Q: The target is a DUF4258 domain-containing protein from Methylotuvimicrobium.

Target sequence: MIEITANEARRLVRRGIVDSFRINNDSNRIRVFIVIGSEAGHVLNTSYPTIESAQRAIDELNWTGAVVID

Starting antibody Fv: VH: QVQLVQSGAEVKKPGSSVKVSCKASGGSISKQLISWVRQAPGQGLEWMGWILPSESSINYAQKFQGRVIITADESSNTAYMELNSLKSEDTAVYYCAKQAYYIIKSKVKIRPLNFNIWGQGTMVTVSS VL: DIVLTQTPLSLPVSLGDQASISCRSSQSLLSSDGTNYLHWYLQKPGQSPKLLIYKASNRFSGVPDRFSGSGSGTDFTLKISRVEAEDLGVYFCSQTYQDSPVTFGAGTKLELK

This is the structural model for those sequences.
């Protein structure tokens, strides 16, 4: 599991290698995972107070594909 | 960034069929939610259906059910829309467009959102 | 089907004017997730539509801040604080509250007086 910044995630999106983003809420800790291929090996280095705030963070990465909400 | 390039204009006779292509570049079409939307001359926009190949999921507007076939060919990275039994009322510009979407795992549901990338449009004219 | 009613259908303006376009829905577009599934597009003459505002109030990347969206439930408004020549064209609202069909408003033509 690699923690990355929003800028690093934005670069992955521009490269066209991201398959999906995943929003996970574990014990009120909402985190955003980046899925490349079959693996959710990257995670944003911050957590979010709500599902909606996590969604907005993904929107700001110019992501136009799938967002999986656990 | 994904781009969508459509096939050229077509002139068709009533009763025939048309198949419009929509080639994606900058990303695999497999994970793209691709919709087809048409616009008759001087008219508004009308949604026809969408395909999401990675989920083997297709949805057609009820108005077009039975006349429209939407497919995708992953090897050529191209989506297709075929409209059968053409009438003069089908004269329109046909767009493919990429939708944003959520997958809500708790409900096993695809939630389509806004159209964020549009093809250039394909004029289909149906005249006798 | 959800019907979206846009007013006005034609909006003549001078450059620099403020413009306001209404979209009223036949049923609420506010989902239990707190999201309004209402989006705004601009179609310039001879071009494909382009996304301006998604989920009622979020500006899409690259859209100037003179565009703003507001409203909730059944009543939505798009505002342009100072109209520029590049803003002329037809504005559509669209809803994705229903899985099928996606529907559009009839459009509002923003044109010079």
């Amino acid at each position: 599991m690699i923690e990355i910044t929003a800028n690093e995630a934005r670069r992955l999106v521009r490269r066209g290698i991201v398959d999906s983003f995943r929003i996970n809420n574990d014990s009120n800790r909402i985190r955003v995972f980046i899925v490349i291929g079959s693996e959710a090996g990257h995670v944003l280095n911050t957590s979010y107070p709500t599902i909606e705030s996590a969604q907005r963070a993904i929107d700001e990465l110019n992501w136009t594909g799938a967002v999986v909400i656990d | 960034q994904v781009q969508l390039v459509q096939s050229g204009a077509e002139v068709k006779k009533p009763g025939s069929s048309v198949k419009v292509s929509c080639k994606a570049s900058g990303g695999s079409i497999s994970k793209q939610l691709i919709s087809w939307v048409r616009q008759a001359p001087g008219q508004g926009l009308e949604w026809m259906g969408w395909i999401l190949p990675s989920e083997s999921s297709i949805n057609y507007a009820q108005k077009f059910q039975g006349r429209v076939i939407i497919t995708a060919d992953e090897s050529s990275n191209t989506a297709y829309m075929e409209l059968n039994s053409l009438k003069s009322e089908d004269t329109a510009v046909y767009y493919c467009a990429k939708q944003a979407y959520y997958i809500i795992k708790s409900k096993v549901k695809i939630r389509p959102l806004n159209f964020n990338i549009w093809g250039q449009g394909t004029m289909v004219t149906v005249s006798s | 089907d959800i019907v979206l009613t846009q007013t006005p259908l034609s909006l003549p303006v001078s450059l620099g004017d403020q413009a306001s376009i209404s979209c009223r829905s036949s049923q609420s577009l506010l989902s239990s997730d707190g999201t309004n599934y209402l989006h705004w597009y601009l179609q310039k003459p001879g071009q494909s539509p382009k996304l301006l505002i998604y989920k009622a109030s979020n500006r899409f990347s690259g859209v100037p801040d003179r565009f703003s969206g507001s409203g909730s439930g059944t009543d939505f408004t798009l505002k342009i604080s100072r109209v520029e020549a590049e803003d002329l064209g037809v504005y559509f609202c669209s809803q994705t509250y229903q899985d099928s069909p996606v529907t559009f408003g009839a459009g509002t033509k923003l044109e010079l007086k």

A: Every structure and binding outcome here is a prediction drawn from a modelled interface, not a measurement.

Q: Numbering each chain sequentially, does swapping light lysine 55 to asparagine leave binding increased, decreased or unchanged?

A: Decreased, by prediction. Light Lys55, in CDR-L2, forms a salt bridge with Asp59 on a target helix. Asparagine is shorter and uncharged, and the variant has no reliable pose, plausibly because that charge pairing is gone. The starting antibody remains the working design.

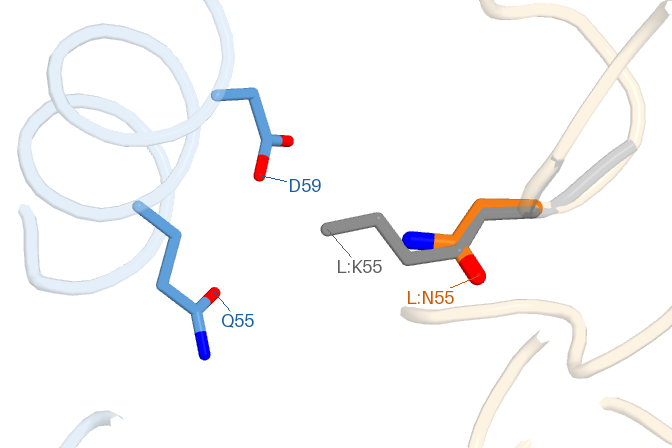
Light lysine 55 to asparagine is laid onto the earlier pose, with the old side chain gray, the new one orange, and target Gln55 and Asp59 blue. Here and below, any dashes link polar atoms that lie close in one sampled model; the discussion ignores those that don't recur across predictions.

Q: Is heavy lysine 105 to serine likely to harm binding?

A: Yes, it is predicted to be harmful, so lysine stays. This CDR-H3 residue sits near the like charge of target Arg22, but it also rests against target Val68 and makes a backbone hydrogen bond with target Ile69. With serine, the binding arrangement is uncertain. The long side chain's packing may be worth more than relief from the repulsion.

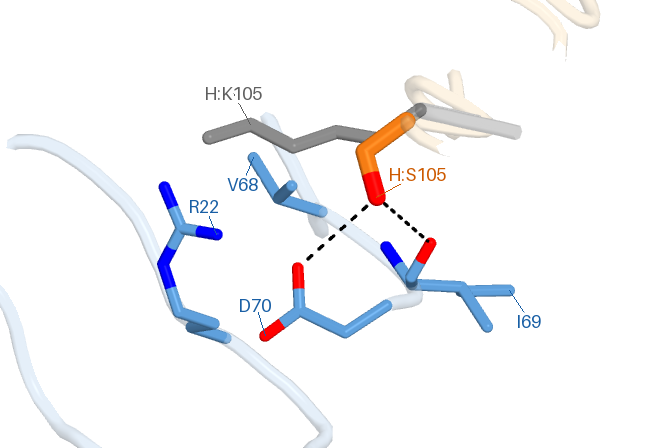
Heavy lysine 105 to serine is shown with target Arg22, Val68, Ile69 and Asp70.

Q: Tell me plainly whether heavy tyrosine 101 to aspartate helps or harms.

A: It harms predicted binding and is dropped. Heavy Tyr101, in CDR-H3, lies against Ala66 of a target strand and pairs its backbone with target Val67. The variant cannot be placed with confidence. A small, charged side chain is probably a poor substitute for a ring covering a nonpolar residue.

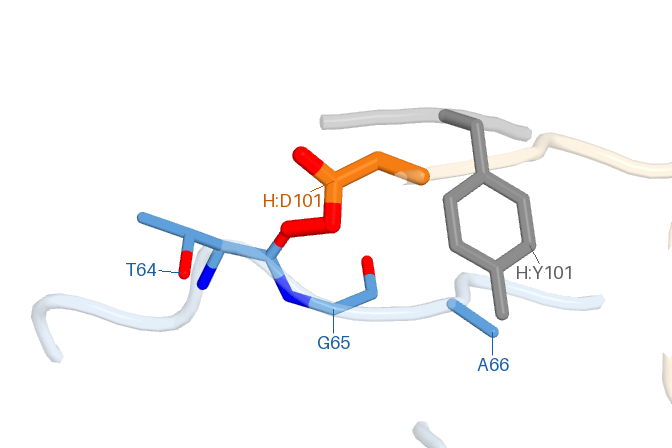
Heavy tyrosine 101 to aspartate is shown with target Thr64, Gly65 and Ala66.

Q: Is heavy lysine 31 to proline a gain or a loss?

A: Seemingly a loss in modelled binding, so it is set aside. Heavy Lys31, in CDR-H1, leans on target Asp19, while the variant has no dependable pose. Proline removes a positive charge near that acid and restricts the loop's backbone, and either could matter.

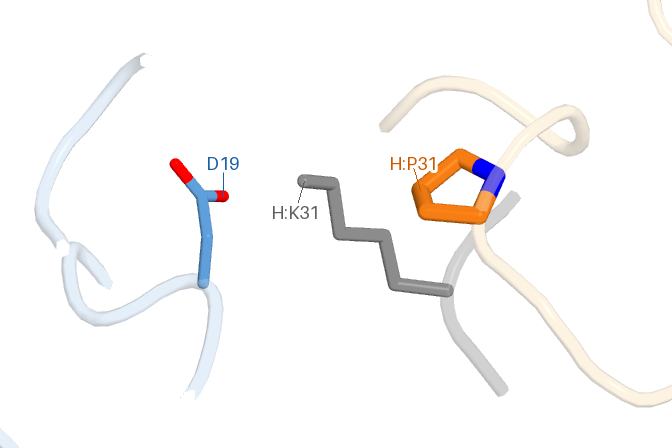
Heavy lysine 31 to proline is shown with target Asp19.

Q: How would you classify the effect of heavy asparagine 116 to glutamate?

A: Predicted binding decreases, and the working design stands. Heavy Asn116, in CDR-H3, sits against Thr64 in a target loop. Glutamate adds length and charge, which this design may not accommodate, though the variant's placement is too uncertain to show why.

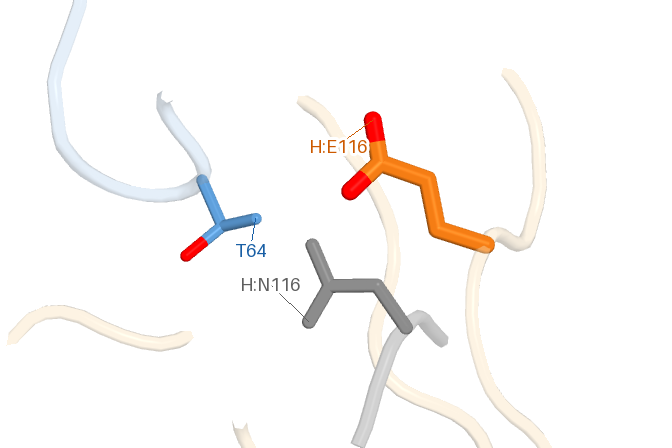
Heavy asparagine 116 to glutamate is shown with target Thr64.

Q: Is heavy lysine 98 to arginine likely to be harmful?

A: No, it is predicted to be about neutral. Heavy Lys98, at the base of CDR-H3, presses against target Thr64 and hydrogen-bonds to its side chain and backbone. Arginine keeps the charge and the side-chain bond but loses the rest, suggesting those other contacts are dispensable here. With no clear gain, lysine stays.

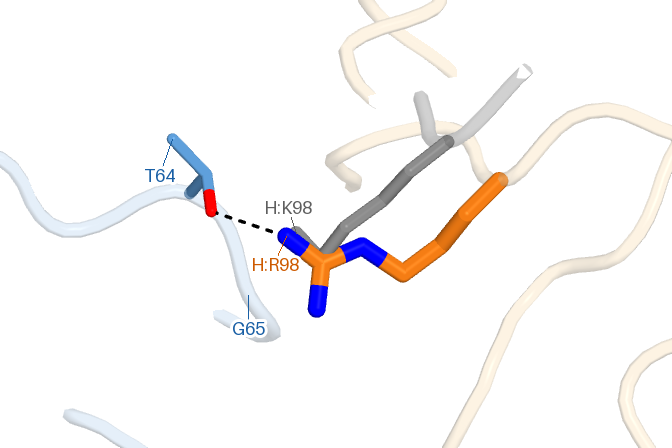
Heavy lysine 98 to arginine is shown with target Thr64 and Gly65.

Q: Does heavy tyrosine 102 to tryptophan help or harm?

A: It harms computed binding and is not kept. Heavy Tyr102, in CDR-H3, fits against Gln55 on the target's helix and Val67 and Ile69 on its strand. No convincing pose emerges with tryptophan, whose larger ring system may not match the space between them.

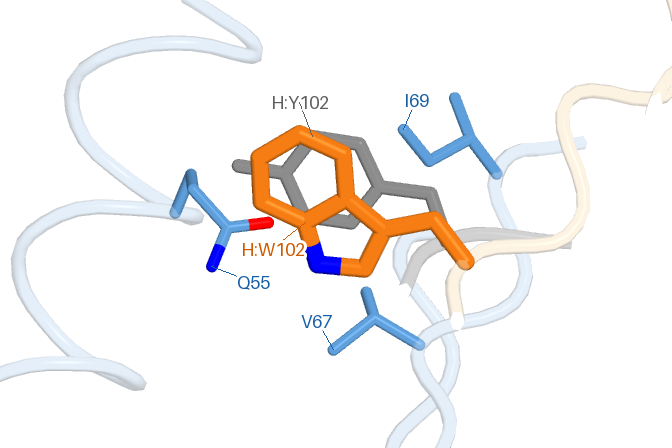
Heavy tyrosine 102 to tryptophan is shown with target Gln55, Val67 and Ile69.

Q: In your view, is light tyrosine 54 to valine a gain or a loss?

A: Seemingly a gain in predicted binding, and this variant becomes the working design. Light Tyr54, a framework residue, touches target Asp59 and hydrogen-bonds to it, whereas valine makes no consistent target contact. The contacts do not explain the gain. Perhaps the smaller side chain lets its neighbours settle better.

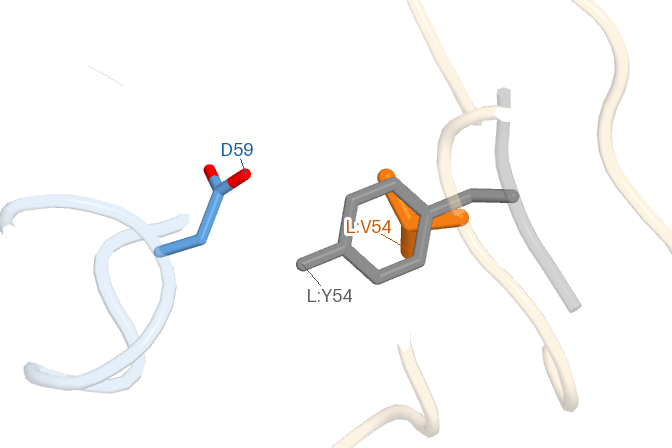
Light tyrosine 54 to valine is shown with target Asp59.

Q: On that design, does heavy isoleucine 103 to leucine increase binding, decrease it or leave it unchanged?

A: It decreases predicted binding, so the swap is left out. Heavy Ile103, in CDR-H3, pairs its backbone with target Val67 and Ile69, as neighbouring strands do in a sheet, and lies against target Val68. Leucine is equally hydrophobic but branches farther from the backbone. The variant's pose is unresolved, leaving the cause unclear.

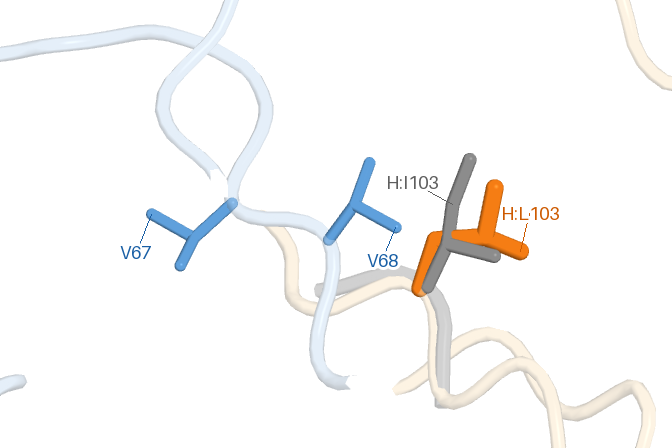
Heavy isoleucine 103 to leucine is shown with target Val67 and Val68.

Q: With light Val54 present, is heavy asparagine 116 to glutamate likely to be harmful?

A: Yes, the predicted loss is large, and the working design is unchanged. Here heavy Asn116 both touches target Thr64 and hydrogen-bonds to its backbone. The variant has no trustworthy pose. Charged glutamate cannot donate a hydrogen bond as asparagine can, which may be costly in this setting.

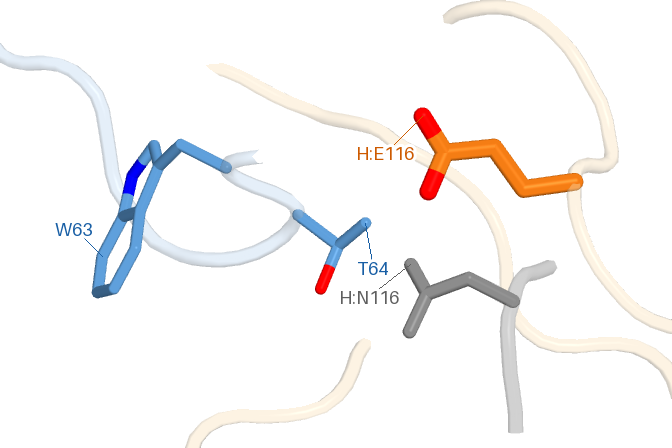
Heavy asparagine 116 to glutamate is shown with target Trp63 and Thr64.

Q: Plainly, does heavy tyrosine 102 to phenylalanine help or harm?

A: It harms predicted binding severely, so tyrosine stays. Heavy Tyr102 still nestles against target Gln55, Val67 and Ile69. Phenylalanine lacks only the hydroxyl, yet the variant cannot be positioned reliably. That polar tip may suit target Gln55, although no hydrogen bond between them appears in this design.

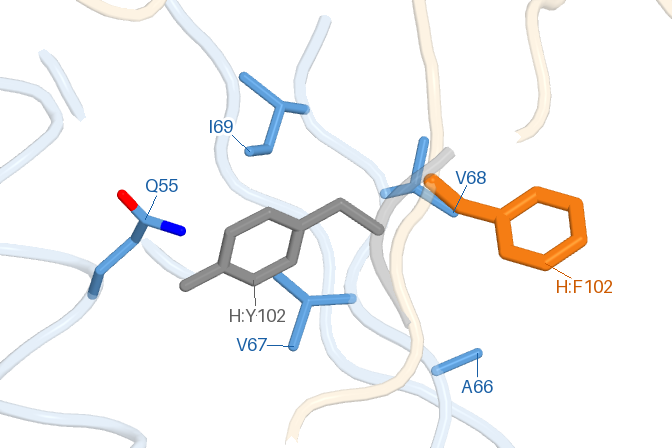
Heavy tyrosine 102 to phenylalanine is shown with target Gln55 and Ala66 through Ile69.

Q: Is heavy alanine 100 to glycine a gain or a loss?

A: Seemingly a gain, as modelled, and it joins light Val54 in the working design. Heavy Ala100, in CDR-H3, rests on target Thr64, while glycine only grazes target Thr64 and Gly65. Removing the methyl group frees space and allows more backbone shapes, which may help the loop lie along the target.

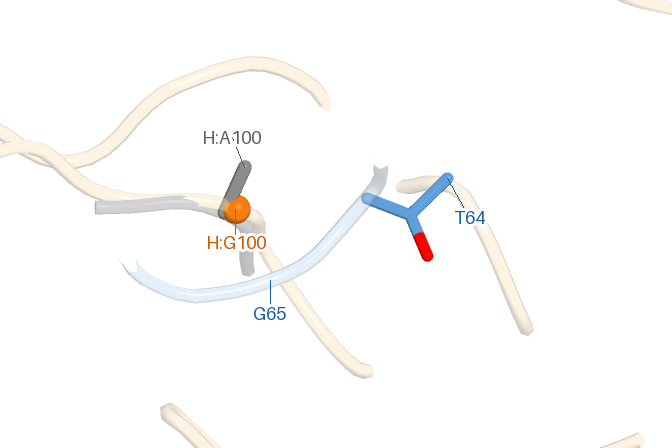
Heavy alanine 100 to glycine is shown with target Thr64 and Gly65.

Q: With heavy Gly100 in place, classify the effect of heavy tyrosine 102 to phenylalanine.

A: Predicted binding is greatly decreased, and the swap is again discarded. Tyrosine has the same contacts with target Gln55, Val67 and Ile69, and phenylalanine again leaves the pose in doubt. Together with the tryptophan result, this suggests the site favors both tyrosine's shape and its hydroxyl.

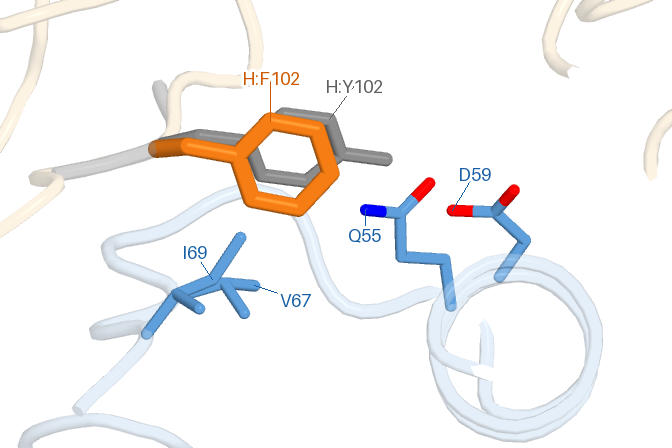
Heavy tyrosine 102 to phenylalanine is shown with target Gln55, Asp59, Val67 and Ile69.

Q: On the same working design, is heavy isoleucine 103 to leucine likely to be harmful?

A: No, here it is predicted to be beneficial, and it is carried forward. Leucine keeps isoleucine's backbone bonds to target Val67 and Ile69 and its contact with target Val68.

The differences lie elsewhere. Heavy Asn114 gains a hydrogen bond to the backbone of target Thr64, and light Val54 now meets that threonine. Heavy Lys98 loses its hydrogen bonds to it, and light Ser61 loses contact with target Asn62. Only heavy Gly100 separates this variant from the earlier leucine one, so glycine may give the loop freedom to accommodate the new shape.

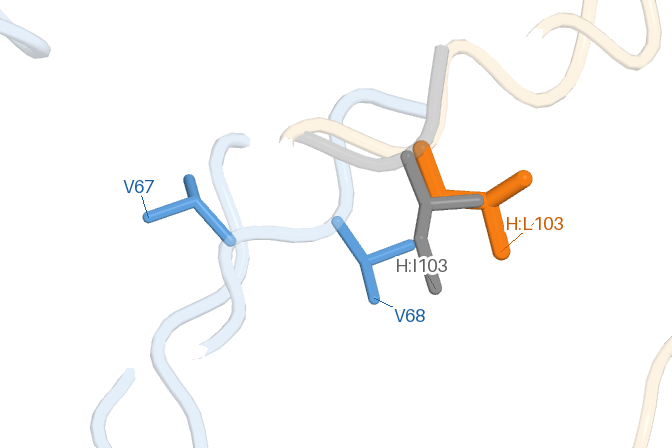
Heavy isoleucine 103 to leucine is shown with target Val67 and Val68.

Q: With heavy Leu103 added, does heavy asparagine 116 to glutamate help or harm?

A: It helps predicted binding and is kept. Heavy Asn116 now hydrogen-bonds to both the backbone and side chain of target Thr64. Glutamate gives up the backbone bond but retains the side-chain bond and the packing.

Elsewhere, heavy Tyr102 and light Asp33 gain hydrogen bonds to target Gln55, and the backbone of light Asp33 bonds to target Arg56. The antibody may therefore sit better against the helix. Heavy Gly100 and Leu103 are both new since this swap's previous loss, so neither alone can be credited with the reversal.

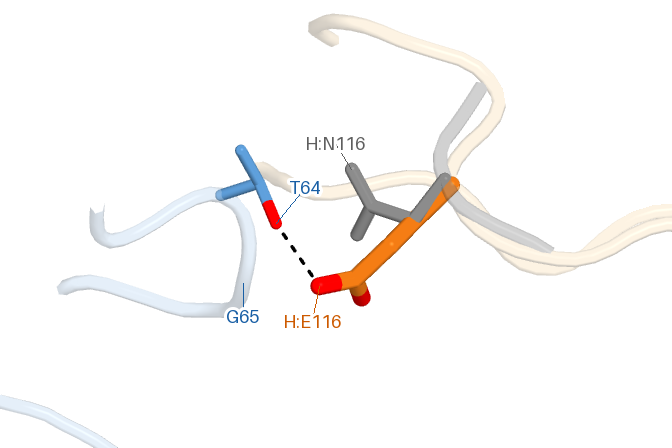
Heavy asparagine 116 to glutamate is shown with target Thr64 and Gly65.

Q: Which design is best overall?

A: The one combining light tyrosine 54 to valine with heavy alanine 100 to glycine, heavy isoleucine 103 to leucine and heavy asparagine 116 to glutamate. Its predicted binding is far better than the starting antibody's, and its interface is modelled with confidence.

Final sequence: VH: QVQLVQSGAEVKKPGSSVKVSCKASGGSISKQLISWVRQAPGQGLEWMGWILPSESSINYAQKFQGRVIITADESSNTAYMELNSLKSEDTAVYYCAKQGYYLIKSKVKIRPLNFEIWGQGTMVTVSS VL: DIVLTQTPLSLPVSLGDQASISCRSSQSLLSSDGTNYLHWYLQKPGQSPKLLIVKASNRFSGVPDRFSGSGSGTDFTLKISRVEAEDLGVYFCSQTYQDSPVTFGAGTKLELK

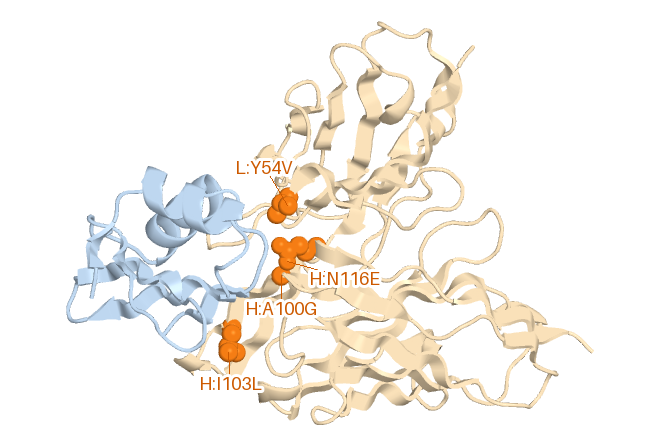
The whole final complex shows the target in pale blue and the binder in pale orange, with side chains that differ from the start as orange spheres.

Q: What does this target want from a binder?

A: The predictions favor a CDR-H3 that pairs backbone to backbone with target Gly65, Val67 and Ile69. Along it, they favor a ring at heavy 101 over target Ala66, a hydrophobic side chain at heavy 103 against target Val68, and a long lysine at heavy 105. Heavy 102 prefers tyrosine, which bridges the strand and target Gln55.

On the helix, they favor polar partners: light Lys55 for target Asp59, light Asp33 for target Gln55 and Arg56, and light Thr35 for target Arg56. Around target Thr64, they favor minimal bulk at heavy 100, hydrogen bonds from heavy Asn114 and Glu116, and nonpolar contact from light Leu51, Val54 and Phe60.

In the settings tried, they disfavor short, neutral replacements for light Lys55 or heavy Lys105, aspartate at heavy 101, proline at heavy 31, and phenylalanine or tryptophan at heavy 102. Heavy Leu103 is favored only alongside heavy Gly100, and heavy Glu116 only with both, so neither should be expected to help on its own.